Antibody Fv variants against a Rhizopus inhibitor I9 protein

The target was an inhibitor I9 domain-containing protein from Rhizopus.

Target sequence: MRIYLLTAALLLLYATLVYADYKYILGLKSDATDEEYKTARKNIESMGGKVTYEFHSTMKAFAFIVPDNTIATKEQPAFVDFLEEDKTVHIYDK

Starting Fv, numbered sequentially along each chain: VH: QVQLVQSGAEVKKPGASVKVSCKASGYTFTSKIIHWVRQAPGQGLEWMGRINPRNDRTKYAPRLQDRVTMTRDTSTSTVYMELSSLRSEDTAVYYCARRLSPKTGIDYWGQGTTVTVSS VL: DVVMTQSPLSLPVTLGQPASISCKSSQSVPEWEGKSLLNWFQQRPGQSPRRLIYEASNRSSGVPDRFSGSGSGTDFTLKISRVEAEDVGVYYCMQPDAYSATFGQGTRLEIK

Co-folded model of the target and the binder:
């Protein structure tokens, strides 16, 4: 009885720690085409990312969240200018 | 703590080059873009360019793009700005500055490096 | 290209009185999650710039609450409710974007 309650609590605690979102901003080169923009969005979604904001006017970029941090090590397409982790998901006023 | 420590002051003659270093510590070096900004005596801040330390990609101000080169060394967590064909109007304090994100902008500045170009 | 225009360029203020600095952008400043992406910096004589305000209205840690930022779209304002001697310096607005950083010309604040 109490052992599966402890395991459920540990799984819930583990899920909240592991499921802590990693926020990223993916910026495209300023001359990226509309097709490259669409491709970038699809690439984010195909890796389980959720786009939270799109920049379309003065810059071409996506803010998005992912459940794991492995995107930081992957090579990006040539039309990507930068990929930056926004560590604001963690408590940052130290 | 986050720190950006720049190399010391330099005196150069016209036509020479200068290479200023900026050593980052207290954060993951490759995770944040570094800008270079200069300020001539009594003048405002002039953006020179920036480097992405993760992939070595750069963007330069059009006015300087034929004379400025920015590089980095990930093994020493250091970015460099080199300005060639120096002129007297290049006399300025040169700053490196960390961009925390496009959302929150620049959050830390180096101490500045004075470069004096005189004959 | 975006141009950030500050006014006034020189601002003499009596100690203890309020000060107000305008920053106008040639294009609408991007918003993200309801916040305009605009920085304000203070540069005291002989020092590096320090960030005062981010997202147009959020004070950076350690910045006194006499400093406040406001505005949206193309028009932004930095206010100092009561100028103190330590506030002497040059103030810059800046638009951070994905590719560059665009500064205003600066506003020199002096005690008259």
């Amino acid at each position: 009885m109490r052992i599966y309650l402890l395991t459920a609590a540990l799984l819930l605690l583990y899920a909240t720690l592991v499921y802590a979102d990693y926020k990223y901003i993916l910026g495209l080169k300023s001359d990226a085409t509309d097709e490259e923009y669409k491709t970038a969005r699809k690439n984010i979604e195909s890796m389980g990312g959720k786009v939270t904001y799109e920049f379309h006017s003065t810059m071409k970029a996506f803010a998005f969240i992912v459940p794991d941090n492995t995107i930081a090590t992957k090579e990006q397409p040539a039309f990507v200018d930068f990929l930056e982790e926004d560590k604001t998901v963690h408590i940052y006023d130290k | 703590q986050v720190q950006l420590v720049q190399s010391g002051a330099e005196v150069k003659k016209p036509g020479a080059s200068v290479k200023v270093s900026c050593k980052a510590s207290g954060y993951t070096f490759t995770s944040k873009i570094i800008h270079w900004v200069r300020q001539a005596p009594g003048q405002g801040l002039e953006w020179m360019g920036r480097i992405n330390p993760r992939n070595d990609r750069t963007k330069y101000a059009p006015r300087l793009q034929d004379r400025v080169t920015m590089t980095r060394d990930t093994s020493t967590s250091t970015v460099y700005m080199e300005l060639s064909s120096l002129r007297s109007e290049d006399t300025a304090v040169y700053y490196c500055a960390r961009r925390l994100s496009p959302k929150t902008g620049i959050d830390y500045w180096g101490q500045g490096t004075t470069v004096t170009v005189s004959s | 290209d975006v141009v950030m225009t500050q006014s006034p360029l020189s601002l003499p203020v009596t100690l203890g009185q309020p000060a107000s600095i305008s920053c106008k952008s040639s294009q609408s400043v991007p918003e993200w999650e309801g916040k305009s992406l605009l920085n304000w910096f203070q540069q005291r004589p002989g020092q590096s710039p320090r960030r005062l305000i981010y997202e147009a209205s959020n004070r950076s840690s350690g910045v006194p609450d006499r400093f406040s930022g406001s505005g949206s779209g193309t028009d932004f304002t930095l206010k100092i409710s009561r100028v103190e001697a330590e506030d002497v310096g040059v103030y810059y607005c800046m638009q951070p974007d994905a590719y560059s950083a665009t500064f205003g010309q600066g506003t020199r604040l002096e005690i008259k």

All structures and binding changes described here were predicted by computation, and none was observed in an experiment.

Mutant 1 made the substitutions light W32->Y and light L37->F in CDR-L1 of the starting template. Light W32 had rested against target I25, Y53, F55 and A63, while light L37 only grazed target F55 and M59. Predicted affinity rose, and the mutant became the template. The tyrosine gave up target I25 but kept the other packing and added a hydrogen bond to target T52, and the phenylalanine settled onto target F55 and M59. Either the new bond or the fuller hydrophobic contact could have been responsible.

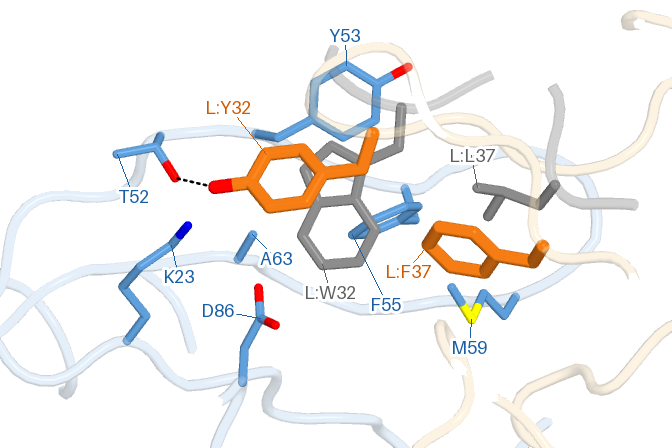
Light W32->Y and L37->F, with old side chains in gray, new ones in orange, and target residues including T52, Y53, F55 and M59 in blue. Each close-up shows one of several predicted models, with close polar atoms joined by dashes; the description keeps to bonds found in a majority of the models.

Mutant 2 combined heavy R50->K with light Y32->V. The arginine had formed a salt bridge with target D81, and the tyrosine had contacted target T52, Y53, F55 and A63. This mutant was predicted to bind far more weakly and was dropped. Lysine preserved the salt bridge, whereas valine reached neither target T52 nor A63. The missing ring and hydroxyl were the likelier cause, although a cost from the lysine could not be excluded.

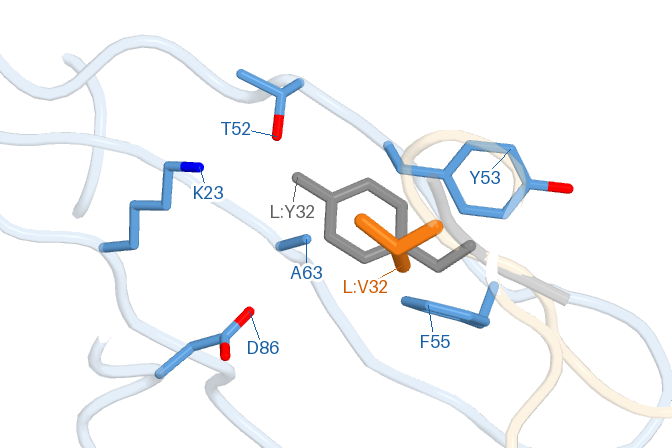
Light Y32->V beside target T52, Y53, F55 and A63.

Mutant 3 carried heavy P102->L and heavy K103->R in CDR-H3. The proline had touched target I25 and F82, and the lysine had paired with target D86 near the like-charged target K23. Together the substitutions were expected to help, and both entered the template. Leucine lay against target M59 and F82, and its backbone hydrogen-bonded to target E84, while arginine repeated the lysine's contacts. Replacing proline frees a backbone NH, a plausible source of the gain, though neither substitution was tested alone.

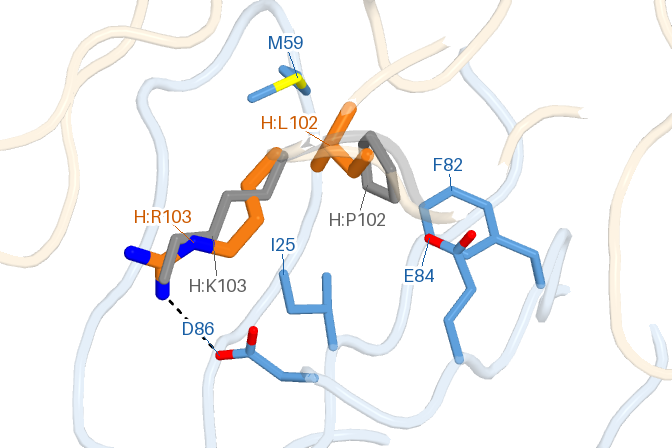
Heavy P102->L and K103->R with target I25, M59, F82, E84 and D86.

In mutant 4, heavy R99->L replaced a CDR-H3 arginine that had formed a salt bridge with target E84. Predicted affinity fell, so the arginine stayed. Leucine found no stable partner on the target, presumably because a shorter, uncharged side chain had little to offer a carboxylate.

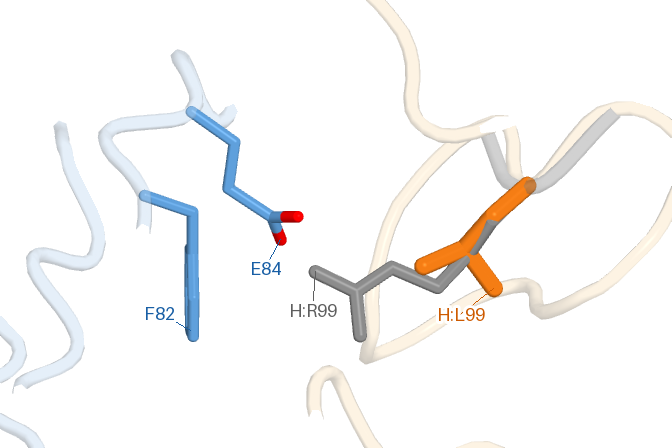
Heavy R99->L near target F82 and E84.

Mutant 5 introduced heavy N52->Y in CDR-H2, where the asparagine had hydrogen-bonded to the backbone of target D81. Predicted binding was about the same, and the template stood. Tyrosine leaned on target D81 and F82 and bonded to the backbone of target L83, but heavy L102 lost touch with target F82. The gains and losses may have canceled.

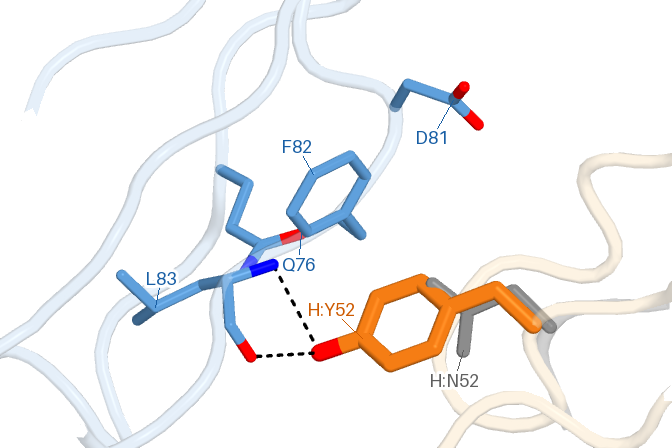
Heavy N52->Y among target Q76, D81, F82 and L83.

Mutant 6 paired heavy N52->G with light A98->W. The asparagine had held the backbone of target D81, and the alanine, in CDR-L3, had nestled against target M59 and F82. The pair was expected to hurt and was not kept. Glycine made no lasting contact, and tryptophan retained only target M59. The Fv also shifted, breaking hydrogen bonds from heavy N55 and light Y99 to the target backbone. Crowding by the indole, loss of the asparagine's anchor, or both could explain this.

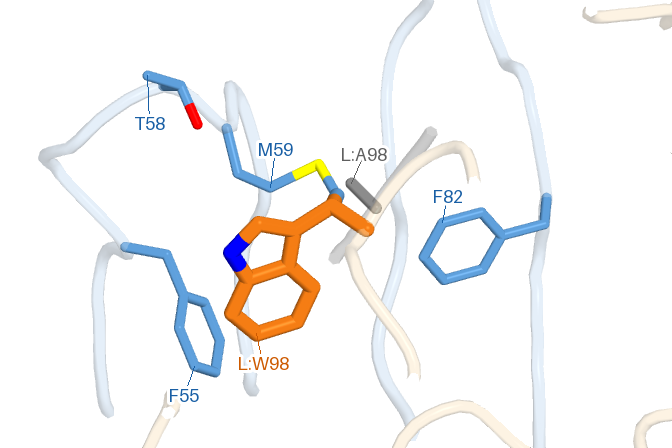
Light A98->W with target F55, T58, M59 and F82.

Mutant 7 contained heavy T28->R in CDR-H1 and light P30->Y in CDR-L1. The threonine had no persistent target contact, and the proline had touched target M59. Predicted affinity hardly moved, and neither was adopted. The arginine also remained unengaged, while the tyrosine covered target T58 as well as M59, an extension that apparently added little.

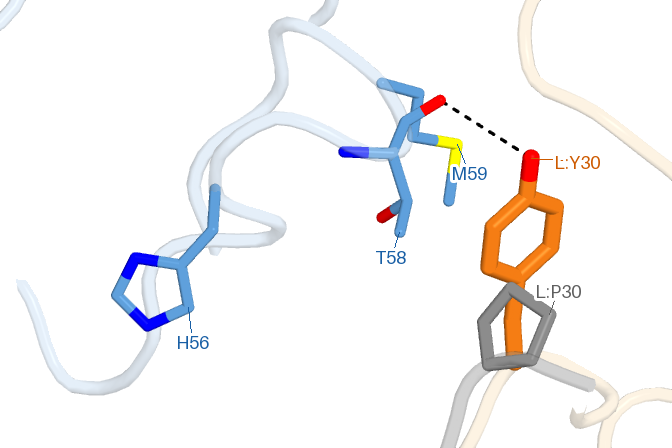
Light P30->Y next to target H56, T58 and M59.

Mutant 8 changed neighbors in CDR-L3 through light D97->W and light A98->V. The aspartate had only brushed target M59, and the alanine had sat against target M59 and F82. Weaker binding was predicted, leaving the template as it was. Tryptophan reached target T58 and valine kept the alanine's partners, so the contacts did not explain the decline.

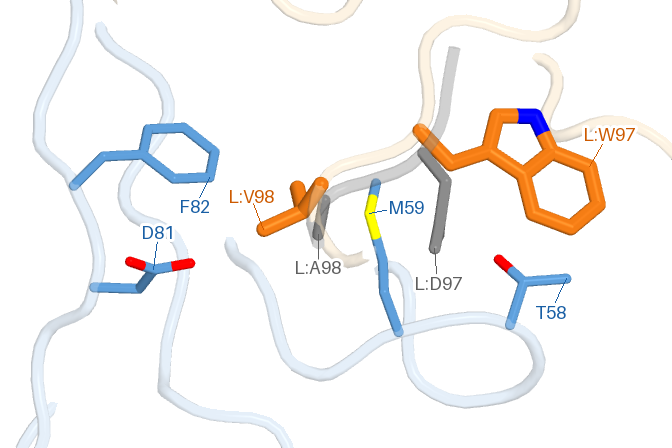
Light D97->W and A98->V with target T58, M59, D81 and F82.

Mutant 9 had light A98->V alone, at the alanine facing target M59 and F82. It was expected to make little difference and was not retained. Valine touched the same residues, and heavy R99 took over from heavy L102 against target F82. Since valine was tolerated, the decline in mutant 8 probably came from light W97, either by itself or in combination with the valine.

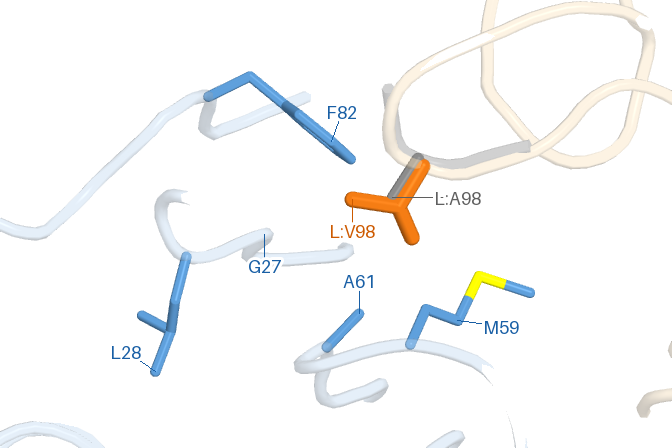
Light A98->V among target G27, L28, M59, A61 and F82.

Mutant 10 joined heavy R103->K to light Y32->K. The arginine had paired with target D86, and the tyrosine had bonded to target T52 while lying on target Y53, F55 and A63. Predicted affinity fell, and the mutant was set aside. Heavy K103 maintained the salt bridge, but light K32 lost target T52 and F55. As in mutant 2, the result suggested that this largely hydrophobic patch preferred an aromatic partner, though the substitution was again not isolated.

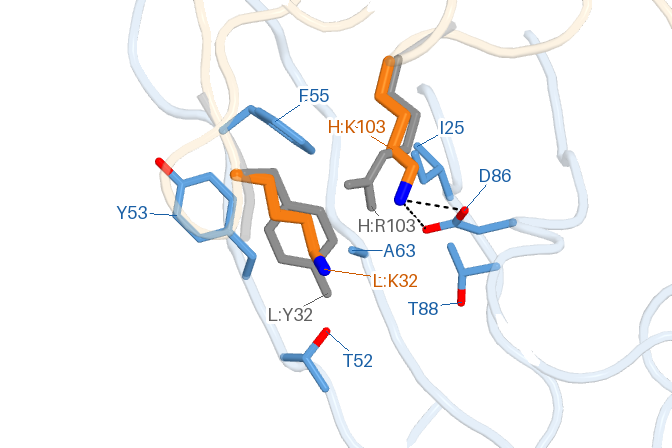
Light Y32->K and heavy R103->K with target T52, Y53, F55, A63 and D86.

Mutant 11 comprised heavy S101->L and light A98->T. The serine, in CDR-H3, had marginal contact with target E84, and the alanine had met target M59 and F82. The mutant was predicted to bind about as tightly as the template, which stayed in place. Leucine rested on target E84, and threonine kept the alanine's packing while bonding to the backbone of target M59. Light Y99 lost its bond to the backbone of target K60, perhaps offsetting these additions.

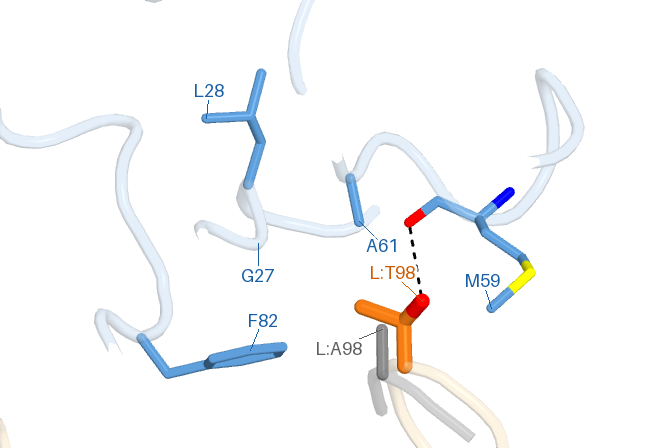
Light A98->T near target L28, M59, A61 and F82.

In mutant 12, light E31->F replaced a CDR-L1 glutamate that had scarcely reached target Y53. Predicted affinity held level, and the substitution was left out. The new residue hydrogen-bonded to target Y53 through its own backbone, but its ring found nothing to cover, which suggested that this side chain mattered little.

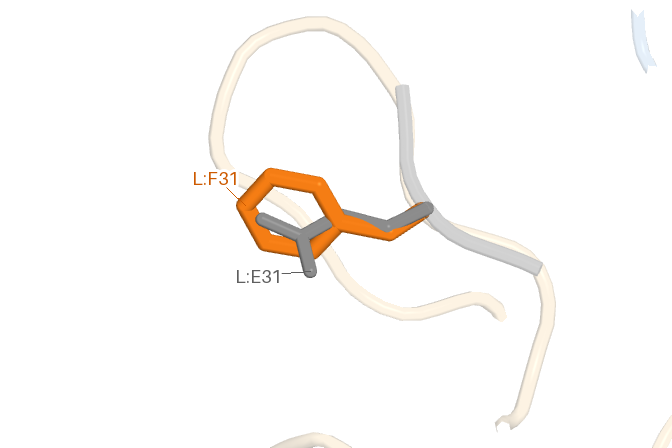
Light E31->F, with no target residue near enough to be drawn.

Mutant 13 brought together light E33->R and light F37->L. The glutamate had formed a salt bridge with target K23 while lying near the like-charged target D86, and the phenylalanine had touched target F55. The pair was expected neither to help nor to hurt, and the template was unchanged. Arginine bonded to the backbone of target T52 and lay along target Y53, and leucine still met target F55. Light Y32, however, lost target T52 and A63, so the loop seemed to have traded one set of contacts for another.

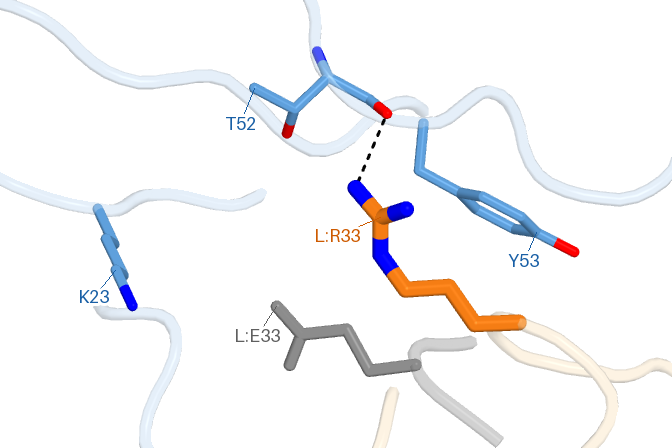
Light E33->R beside target K23, T52 and Y53.

Mutant 14 placed heavy N55->Y in CDR-H2, at an asparagine that had bonded to the backbone of target D81. No appreciable change in affinity was predicted, and the asparagine remained. Tyrosine spread across target Q76, D81 and F82, and this packing may have been worth roughly as much as the bond it replaced.

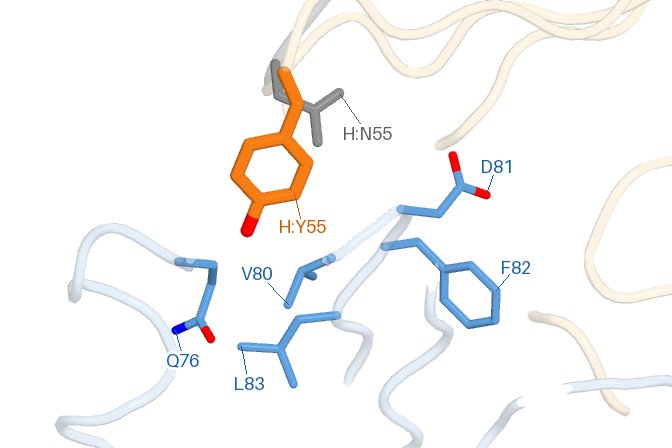
Heavy N55->Y with target Q76, V80, D81, F82 and L83.

Mutant 15 made heavy R57->Y in the same loop. The arginine had bonded to the backbone of target A78 and V80, but sat close to the positive charge of target K29. The mutant was predicted to bind more tightly and became the template. Tyrosine lay against target K29 and D81 and hydrogen-bonded to both the backbone and side chain of target S30. Nearby, heavy N52 gained a bond to target D81, and heavy N55 one to the backbone of target V80. Relief of charge repulsion and a better hydrogen-bond network probably both contributed.

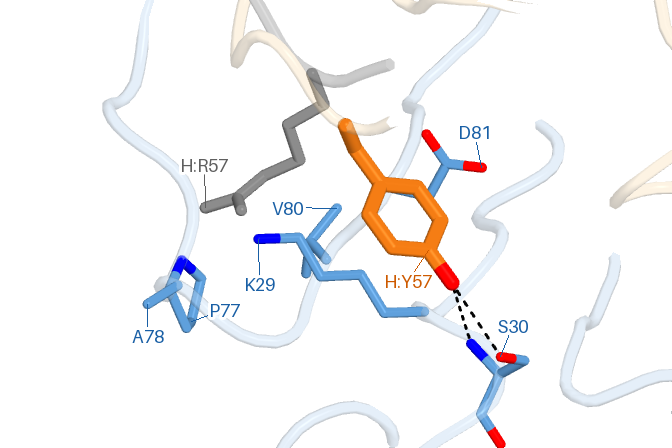
Heavy R57->Y among target K29, S30, A78, V80 and D81.

Mutant 16 combined heavy L102->F with light D97->N. The leucine had touched target M59 and F82, with a backbone bond to target E84, and the aspartate had skimmed target T58 and M59. Predicted affinity stayed much the same, so neither was carried forward. Phenylalanine preserved the leucine's contacts and added target I25 and F55, while asparagine settled against target M59. The contacts gave no clear reason why the wider coverage brought no benefit.

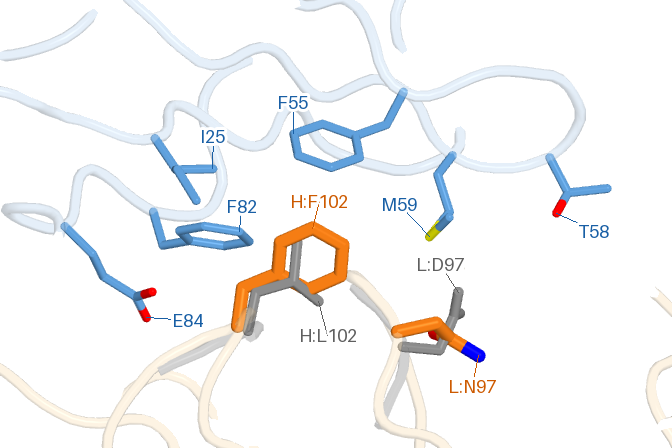
Heavy L102->F and light D97->N with target I25, F55, T58, M59, F82 and E84.

In mutant 17, heavy L100->V shortened a CDR-H3 side chain that had made only glancing contact with target E84. The effect on binding was expected to be negligible, and the template kept leucine. Valine was similarly peripheral, consistent with a side chain that contributed little to the interface.

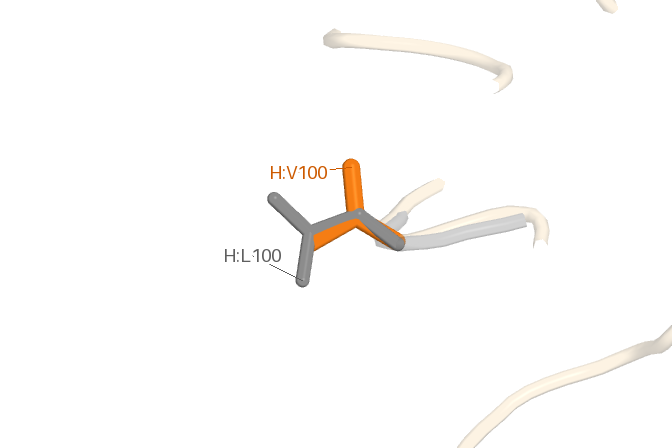
Heavy L100->V, with no target residue within drawing distance.

Mutant 18 carried heavy Y57->L and light F37->W. The tyrosine had bonded to target S30 and rested on target K29 and D81, and the phenylalanine had contacted target F55. This mutant was predicted to bind more weakly and was discarded. Leucine kept the packing but could not bond to target S30, while tryptophan reached target I25 as well as F55. Heavy N55 also lost its bond to target V80, and heavy R99 and L102 came away from target F82. The missing hydrogen bonds were a likely cause, although the bulkier tryptophan may have shared the blame.

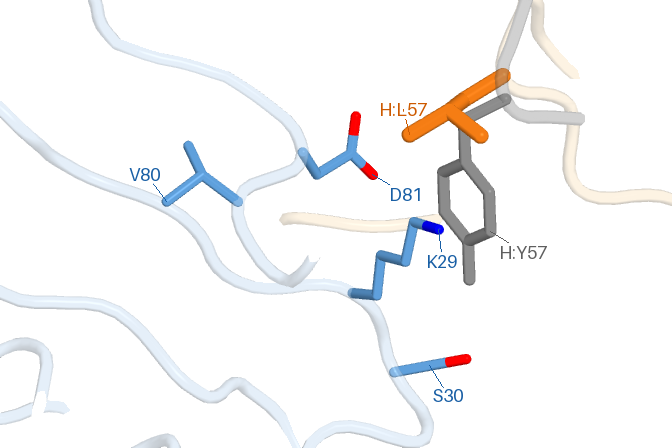
Heavy Y57->L near target K29, S30, V80 and D81.

The best design overall was mutant 15, which was predicted to bind far more tightly than the starting Fv. It carried heavy R57->Y, P102->L and K103->R, together with light W32->Y and L37->F.

Final sequence: VH: QVQLVQSGAEVKKPGASVKVSCKASGYTFTSKIIHWVRQAPGQGLEWMGRINPRNDYTKYAPRLQDRVTMTRDTSTSTVYMELSSLRSEDTAVYYCARRLSLRTGIDYWGQGTTVTVSS VL: DVVMTQSPLSLPVTLGQPASISCKSSQSVPEYEGKSFLNWFQQRPGQSPRRLIYEASNRSSGVPDRFSGSGSGTDFTLKISRVEAEDVGVYYCMQPDAYSATFGQGTRLEIK

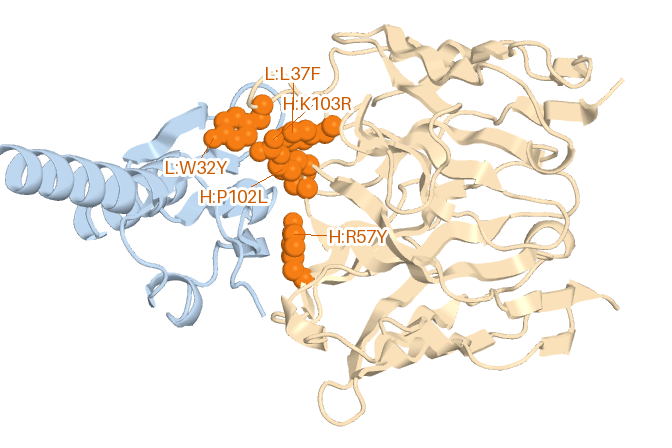
The whole final complex, with the target in pale blue, the binder in pale orange and the side chains that differ from the start as orange spheres.

Taken together, the predictions favored a binder that covered the target's hydrophobic Y53, F55, M59, A63 and F82 while making polar contacts around them. Tyrosine suited light 32 and heavy 57, where the ring provided packing and the residue hydrogen-bonded to target T52 and S30, respectively. Leucine or phenylalanine served at heavy 102 against target M59 and F82. Light 37 presented a hydrophobic side chain to target F55, without a demonstrated need for phenylalanine over leucine, and light 98 accepted compact residues such as alanine, valine or threonine.

Among the polar contacts, the predictions favored arginine at heavy 99 opposite target E84. The best design also matched heavy R50 with target D81 and heavy R103 with target D86, and used heavy N52 and N55 to hold the backbone around target D81, although tyrosine was tolerated at either asparagine. Heavy I33 on target F82 and light Y99 on target K29, S30 and M59 were part of the interface but were never varied.

The predictions argued against removing the charge at heavy 99. On the less certain evidence of paired substitutions, they also disfavored nonaromatic replacements for light Y32 or heavy Y57, glycine at heavy 52, and tryptophan at light 97 or 98. Extra bulk at the rim, as at light 30 or 31, brought no predicted gain in affinity.